The site on the energy transducer TonB from Burkholderiales posed a mixed chemical problem: nonpolar side chains on its strands and a proline-containing loop lay beside both basic and acidic residues. A 66-residue minibinder was edited against this surface, with each round built on the best design so far, called the working design. All structures and outcomes described here were computed predictions and have not been verified by measurement.

Target sequence: MMQARTLRRLLTIATMGAAALLAACSSAPPAPAPAKSPEPAVAVPAPRPGPAATPKNASAAADARAYRQDAAKHLYGLNKSRIYKGRMPPLLYAIGVLQVEVDGNGGVQNISWMRAPNHAPEVVAEIERTVRAAAPFPVPARMGKVVYTDTWLWHKSGRFQLDTLTEGQD

Starting binder: MSLREIVRRGADIFYEELGVSEEDYPQPSSWGEFLRAYRDYIESPQFDPEKFSRFIDRFLEFVQSQ

Structure prediction before any mutation:
């Protein structure tokens, strides 16, 4: 059991080791936080719709499959110069399947890989950076929260395509 | 090698590694159809992360050897 006071005595070393294990996680707590996103949701008067507060970026999607279109378009709109134009092979460098947990304010709660392109850790890092920089995502207004899953097709030039917006290519 | 040939050969790898057939995953005739098959598989109850990873690894190895 970690006491706030005791933590100070174990300072540096404990932080490294304990971090890994403690998690057993132990404890406690009131159900994690879980419950409430402490800040952004509250700080943003999300409950009250106003023209400025109503997200122009809200998604009308009723399920995750429909939401995927809105999320992918959002990413493309913010990254226009980084989108690979044209047919991807043969210079396809990395393929990853990523899940992004989007909360009720469009914030990125979690990123997890269904398949990471392990041979390209720099691509892993860059995809995660790109996703976090795109927050807030379209608000999943009809679902409350959503897991956005897409396949990232990474070209050797450093540009990318998302499967969702590439599926109709001849 | 043409994109159509890459797609055709990629589909063979897809069927072999995922253990699926043309009955459920028709032979794709374009890059877009091939990517649609990916999505259909990922969203299917038969999705197996290890098989999918092997498929992707083999497909990338094939493409990069071109």
């Amino acid at each position: 059991m970690m006491q706030a006071r005791t933590l100070r005595r174990l300072l540096t070393i404990a932080t490294m080791g304990a971090a890994a294990l403690l998690a057993a996680c132990s404890s406690a707590p009131p159900a994690p936080a879980p419950a409430k996103s402490p800040e952004p949701a509250v700080a943003v008067p999300a409950p009250r719709p106003g023209p400025a507060a109503t997200p122009k970026n809200a998604s009308a999607a009723a399920d995750a499959r429909a939401y995927r279109q809105d999320a992918a378009k959002h990413l493309y709109g913010l990254n226009k110069s980084r989108i690979y134009k044209g047919r991807m092979p043969p210079l396809l460098y990395a393929i990853g399947v990523l899940q992004v947990e989007v909360d009720g304010n469009g914030g990125v709660q979690n990123i997890s890989w269904m398949r990471a392109p392990n041979h390209a850790p720099e691509v892993v890092a860059e995809i995660e950076r790109t996703v976090r920089a795109a927050a807030p995502f379209p608000v999943p207004a009809r679902m409350g929260k959503v897991v956005y899953t897409d396949t990232w097709l990474w070209h050797k030039s450093g540009r990318f395509q998302l499967d969702t917006l590439t599926e109709g290519q001849d | 090698m043409s994109l159509r040939e890459i797609v055709r050969r990629g589909a063979d790898i897809f069927y072999e590694e995922l253990g699926v057939s043309e009955e459920d995953y028709p032979q794709p005739s374009s890059w877009g159809e091939f990517l649609r098959a990916y999505r259909d598989y990922i969203e299917s109850p038969q999705f197996d992360p290890e098989k999918f990873s092997r498929f992707i690894d083999r497909f990338l190895e094939f493409v990069q050897s071109q």

## Round 1: V63F

Introducing V63F gave looser predicted binding. In binder helix 3, Val63 had rested against target Pro90. The variant could not be placed reliably, possibly because phenylalanine was too bulky beside that loop, and it was dropped.

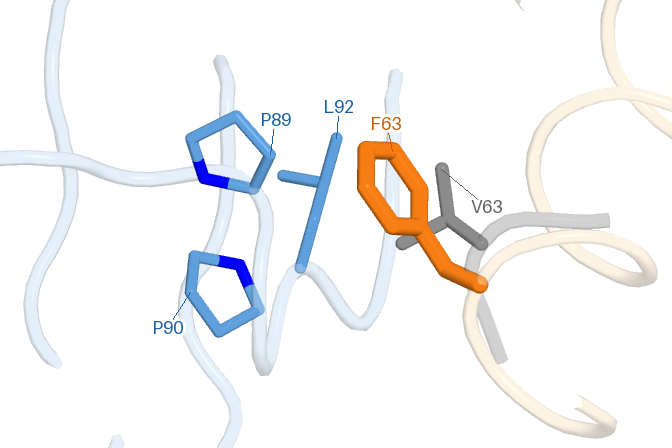
V63F beside target Pro89, Pro90 and Leu92, with the old side chain gray, the new one orange and target residues blue. These views use one predicted model apiece and draw its polar contacts as dashes; the text goes by what most predictions agree on, which may be fewer bonds.

## Round 2: I6V, E33D, R36D

Swapped into the working design, I6V, E33D and R36D impaired modelled binding. Binder Ile6, in helix 1, had touched target Pro89. In helix 2, Glu33 had grazed target Glu167, and Arg36 had hydrogen-bonded to its backbone. No dependable pose emerged. Aspartate at 36 may have repelled that acidic loop, but no replacement was tested alone.

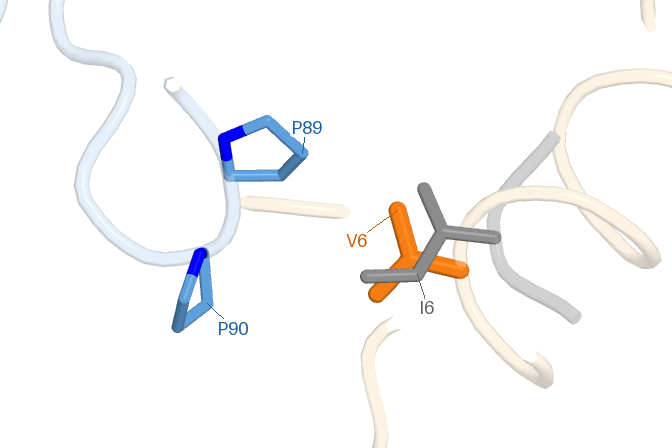
I6V beside target Pro89 and Pro90.

## Round 3: W31Y, R39W, Q64R

Relative to the working design, W31Y, R39W and Q64R together were predicted to bind far worse. Binder Trp31 had lain against target Met88, Pro89, Leu92 and Gln169, Arg39 had formed salt bridges with target Asp163 and Glu167, and Gln64 had hydrogen-bonded to the target backbone at Leu92 and Tyr93. With no reliable pose, their contributions could not be separated.

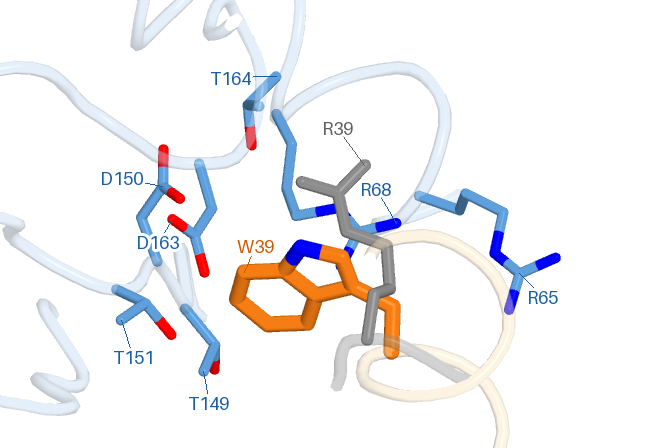
R39W near target Arg65, Arg68 and Asp163.

## Round 4: G32K

The G32K variant looked like neither a better nor a worse binder in the model. Binder Gly32, early in helix 2, had shared a backbone hydrogen bond with target Gln169. Lysine instead leaned on target Glu167, while binder Tyr38 gained packing against target Thr151. The exchange apparently balanced, and glycine stayed.

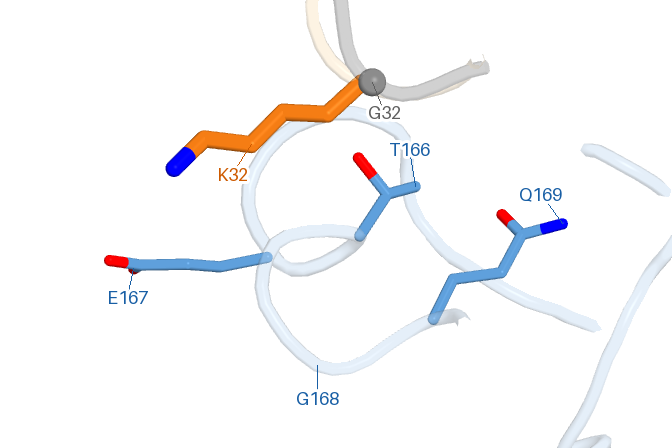
G32K beside target Glu167 and Gln169.

## Round 5: R39K

With R39K introduced, predicted binding became far looser. Binder Arg39, in helix 2, had bridged target Asp163 and Glu167 while lying against the like-charged target Arg68. The variant's placement was uncertain. Lysine may have kept the repulsion while lacking the broad guanidinium group that reached both acids.

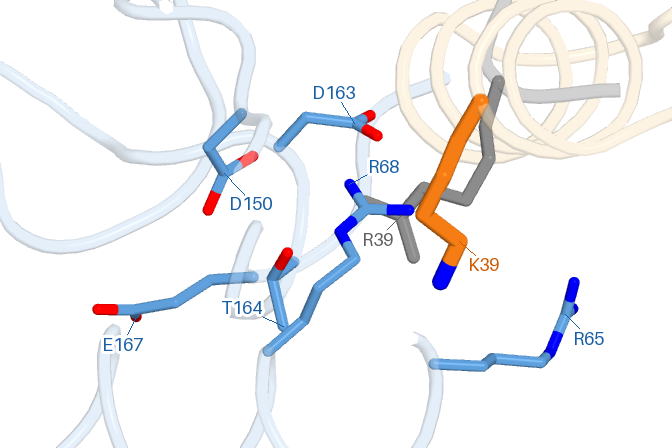
R39K among target Arg68, Asp163 and Glu167.

## Round 6: D57Q

The D57Q replacement severely impaired computed binding. Binder Asp57, in helix 3, had formed a salt bridge with target Arg115. Neutral glutamine could not supply that charge pairing, which probably explains why no convincing complex was found.

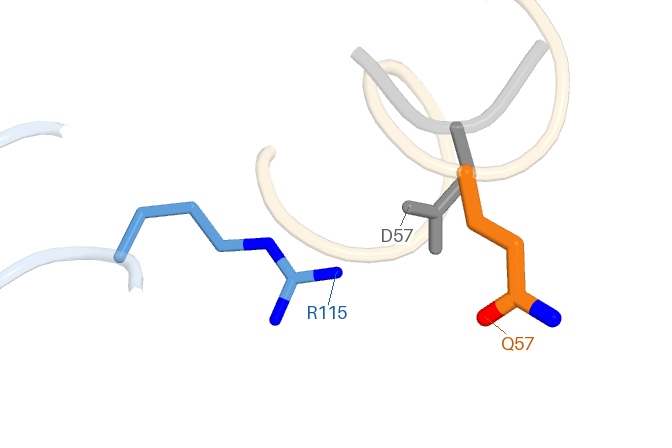
D57Q beside target Arg115.

## Round 7: R36I, D40Q, F47L

Compared with the working design, R36I, D40Q and F47L together were expected to bind far worse. Binder Arg36 had bonded to the backbone of target Glu167, Asp40 had paired with target Arg65, and the binder's loop residue Phe47 had covered target Met114. Any of these changes could have accounted for the unresolved pose.

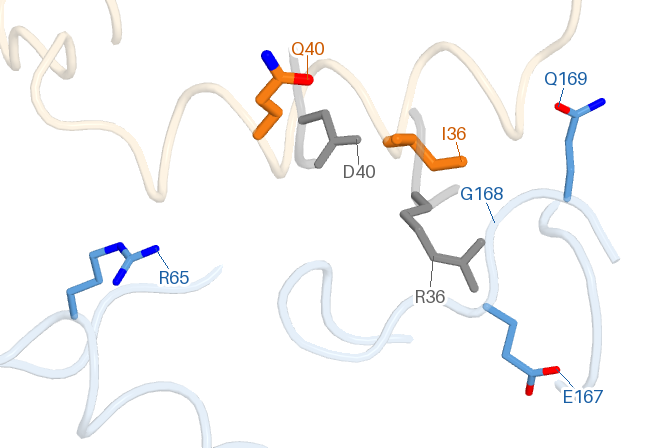
R36I and D40Q near target Arg65 and Glu167.

## Round 8: E43Y

The E43Y variant was modelled as a worse binder. From helix 2, binder Glu43 had formed salt bridges with target Arg65 and Arg68. The variant found no dependable position, suggesting that a neutral aromatic ring was a poor substitute for an acid beside two arginines.

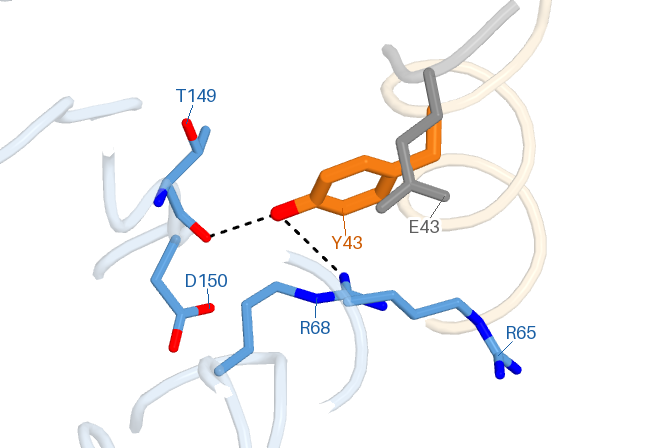
E43Y near target Arg65 and Arg68.

## Round 9: R39Q

Introducing R39Q gave tighter predicted binding, and the variant replaced the starting sequence as the working design. Glutamine lost the bridges to target Asp163 and Glu167 but still rested on target Arg68, and binder Leu35 gained contact with target Glu167. Relief of repulsion, which lysine would not have provided, plausibly outweighed the lost bridges.

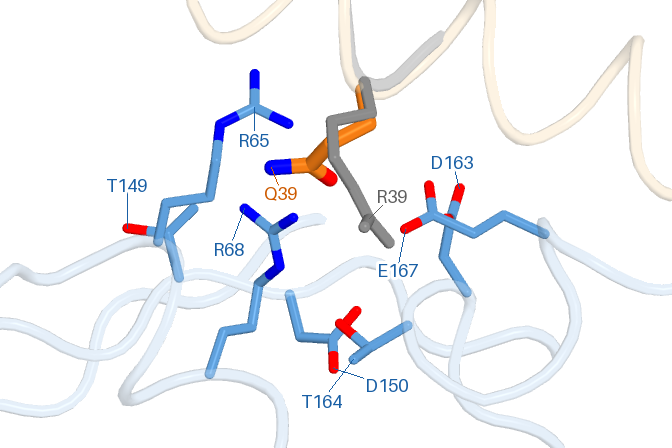
R39Q among target Arg68, Asp163 and Glu167.

## Round 10: Y38L

Swapped into the working design, Y38L boosted modelled binding and was kept. Binder Tyr38, in helix 2, had only brushed target Thr151 and Asp163, and leucine brushed Asp163 alone. Binder Phe59 regained its original packing on target Ile95. The helices may have settled differently, since the contacts at position 38 did not explain the gain.

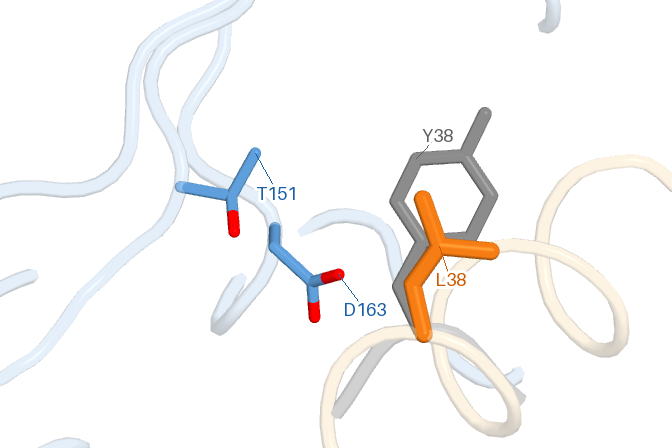
Y38L near target Thr151 and Asp163.

## Round 11: Q39R, P45G, S53D

Relative to the working design, Q39R, P45G and S53D together were predicted to bind better, and all were carried forward. Binder Arg39 recovered its bridges to target Asp163 and Glu167, although close to target Arg65 and Arg68. In helix 3, Asp53 formed a salt bridge with target Arg115, where serine had made a backbone hydrogen bond. Binder loop position 45 had no lasting contact before or after. The new bridge may have helped, but the combination did not show that arginine itself now surpassed glutamine.

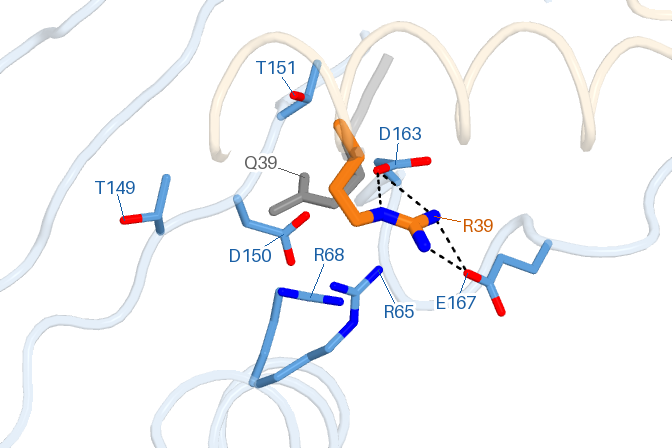
Q39R among target Arg65, Arg68, Asp163 and Glu167.

## Round 12: G32V

The G32V variant looked about equal to the working design in predicted binding and was not adopted. Valine traded the backbone bond with target Gln169 for packing against target Glu167 and Asp170. As with lysine, new contact seemed to offset the lost bond.

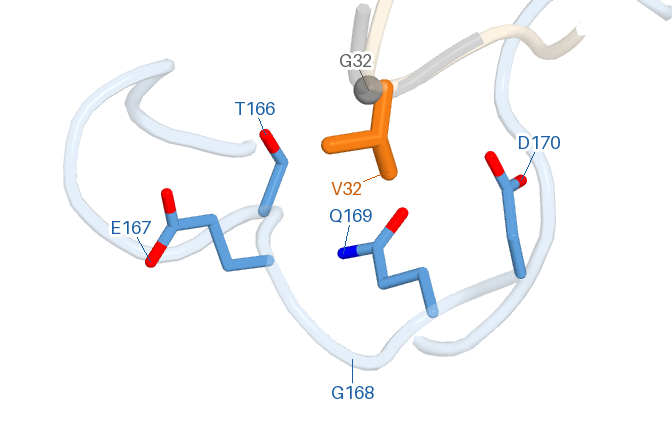
G32V beside target Glu167, Gln169 and Asp170.

## Round 13: S30Y

With S30Y introduced, computed binding held steady. Binder Ser30, in the loop before helix 2, had hydrogen-bonded to the backbone of target Asp170, whereas tyrosine lay against that residue. The two interactions appeared comparable, and serine was retained.

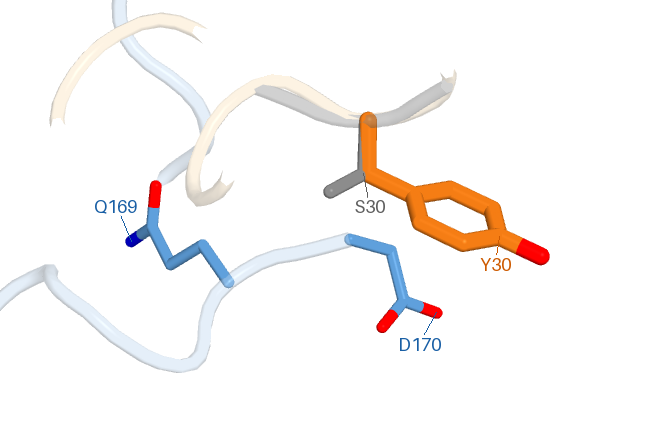
S30Y near target Gln169 and Asp170, with the old binder laid onto the new pose.

## Round 14: I56Q

Placed in the working design, I56Q sharply impaired predicted binding. Binder Ile56, in helix 3, had nestled against target Ile95 and Arg115. No trustworthy pose remained, probably because a polar amide was poorly suited to covering the nonpolar strand surface.

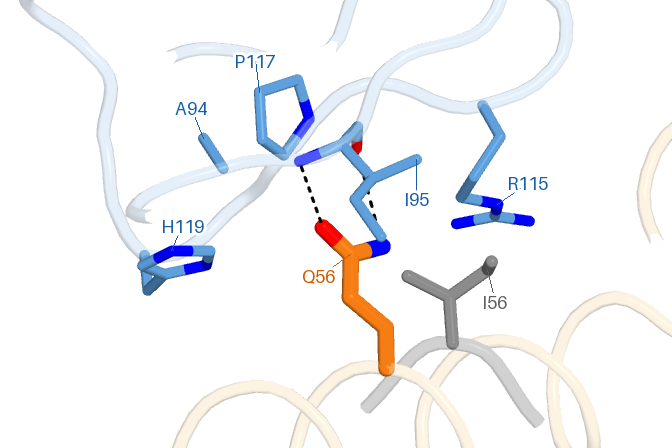
I56Q beside target Ile95 and Arg115.

## Round 15: I6Q, E43K, L60I

Against the working design, I6Q, E43K and L60I together were expected to bind far worse. Binder Ile6 had contacted target Pro89, Glu43 had paired with target Arg65 and Arg68, and Leu60 had covered target Leu92 and Ile95. The new arrangement was uncertain. Charge reversal at 43 was a plausible cause, but added polarity at 6 or altered branching at 60 could also have contributed.

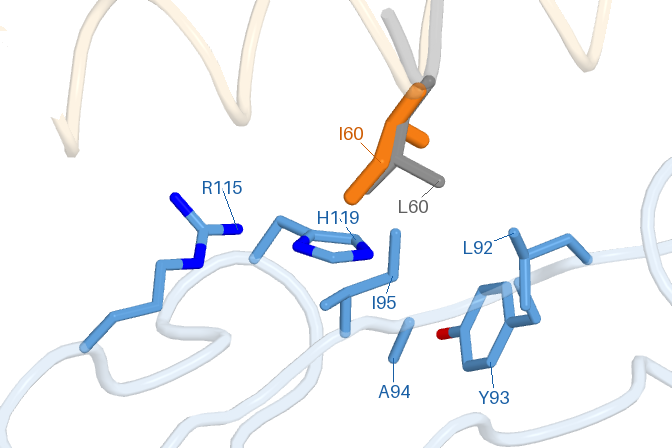
L60I near target Leu92 and Ile95, with the variant laid onto the earlier design's pose.

## Round 16: W31I

The W31I variant looked like a far worse binder in the model. At the start of helix 2, binder Trp31 had packed against target Pro89 and shared a backbone hydrogen bond with target Asp170. Isoleucine lost both and touched target Met88 instead. The large indole ring may have been needed to seat this helix end between the two target loops.

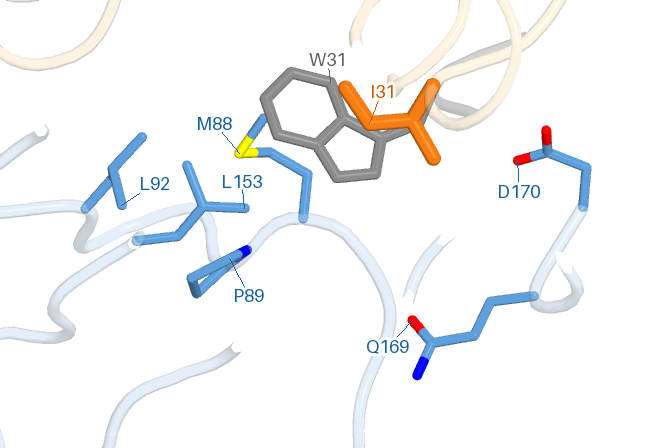
W31I among target Met88, Pro89 and Asp170.

## Round 17: I42E, F59V, V63L

Introducing I42E, F59V and V63L gave far looser predicted binding. Binder Ile42 had sat on target Val97 and Met114, Phe59 on target Ile95, and Val63 on target Pro89. The variant could not be positioned reliably. Putting a charge on a nonpolar patch was probably costly, although its effect could not be separated from the two size changes.

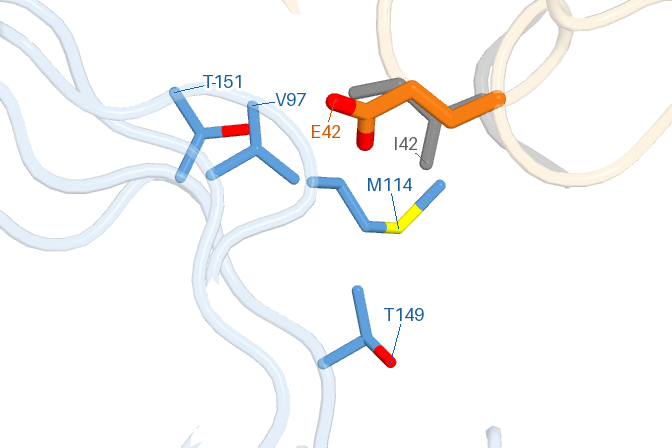
I42E near target Val97 and Met114, with the variant laid onto the earlier design's pose.

## The resulting design and the target's preferences

The best design came from round 11 and was predicted to bind far better than the start, with a confidently modelled interface. It carried Y38L, P45G and S53D, position 39 having returned to arginine.

Final binder: MSLREIVRRGADIFYEELGVSEEDYPQPSSWGEFLRALRDYIESGQFDPEKFDRFIDRFLEFVQSQ

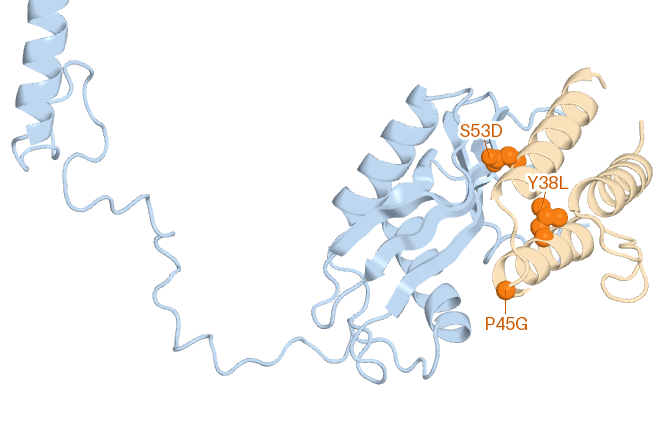
The final complex, with the target pale blue, the binder pale orange and side chains that differ from the start as orange spheres.

The predictions favored nonpolar cover for the target's strands and proline-containing loop. Single replacements supported a large aromatic residue at binder position 31, an aliphatic one at 56, a compact one at 63, and leucine over tyrosine at 38. Binder Ile6, Ile42, Phe47, Phe59 and Leu60 extended this surface but were changed only in combinations.

They also favored acids facing the target's arginines: binder Glu43 at target Arg65 and Arg68, and binder Asp57, possibly aided by Asp53, at target Arg115. Binder position 39 accepted glutamine or arginine, while positions 30 and 32 tolerated the larger residues tried without gain. The predictions disfavored lysine at 39, loss of the acid at 43 or 57, a smaller aliphatic residue at 31, a bulky ring at 63, and polar groups on the nonpolar strand surface.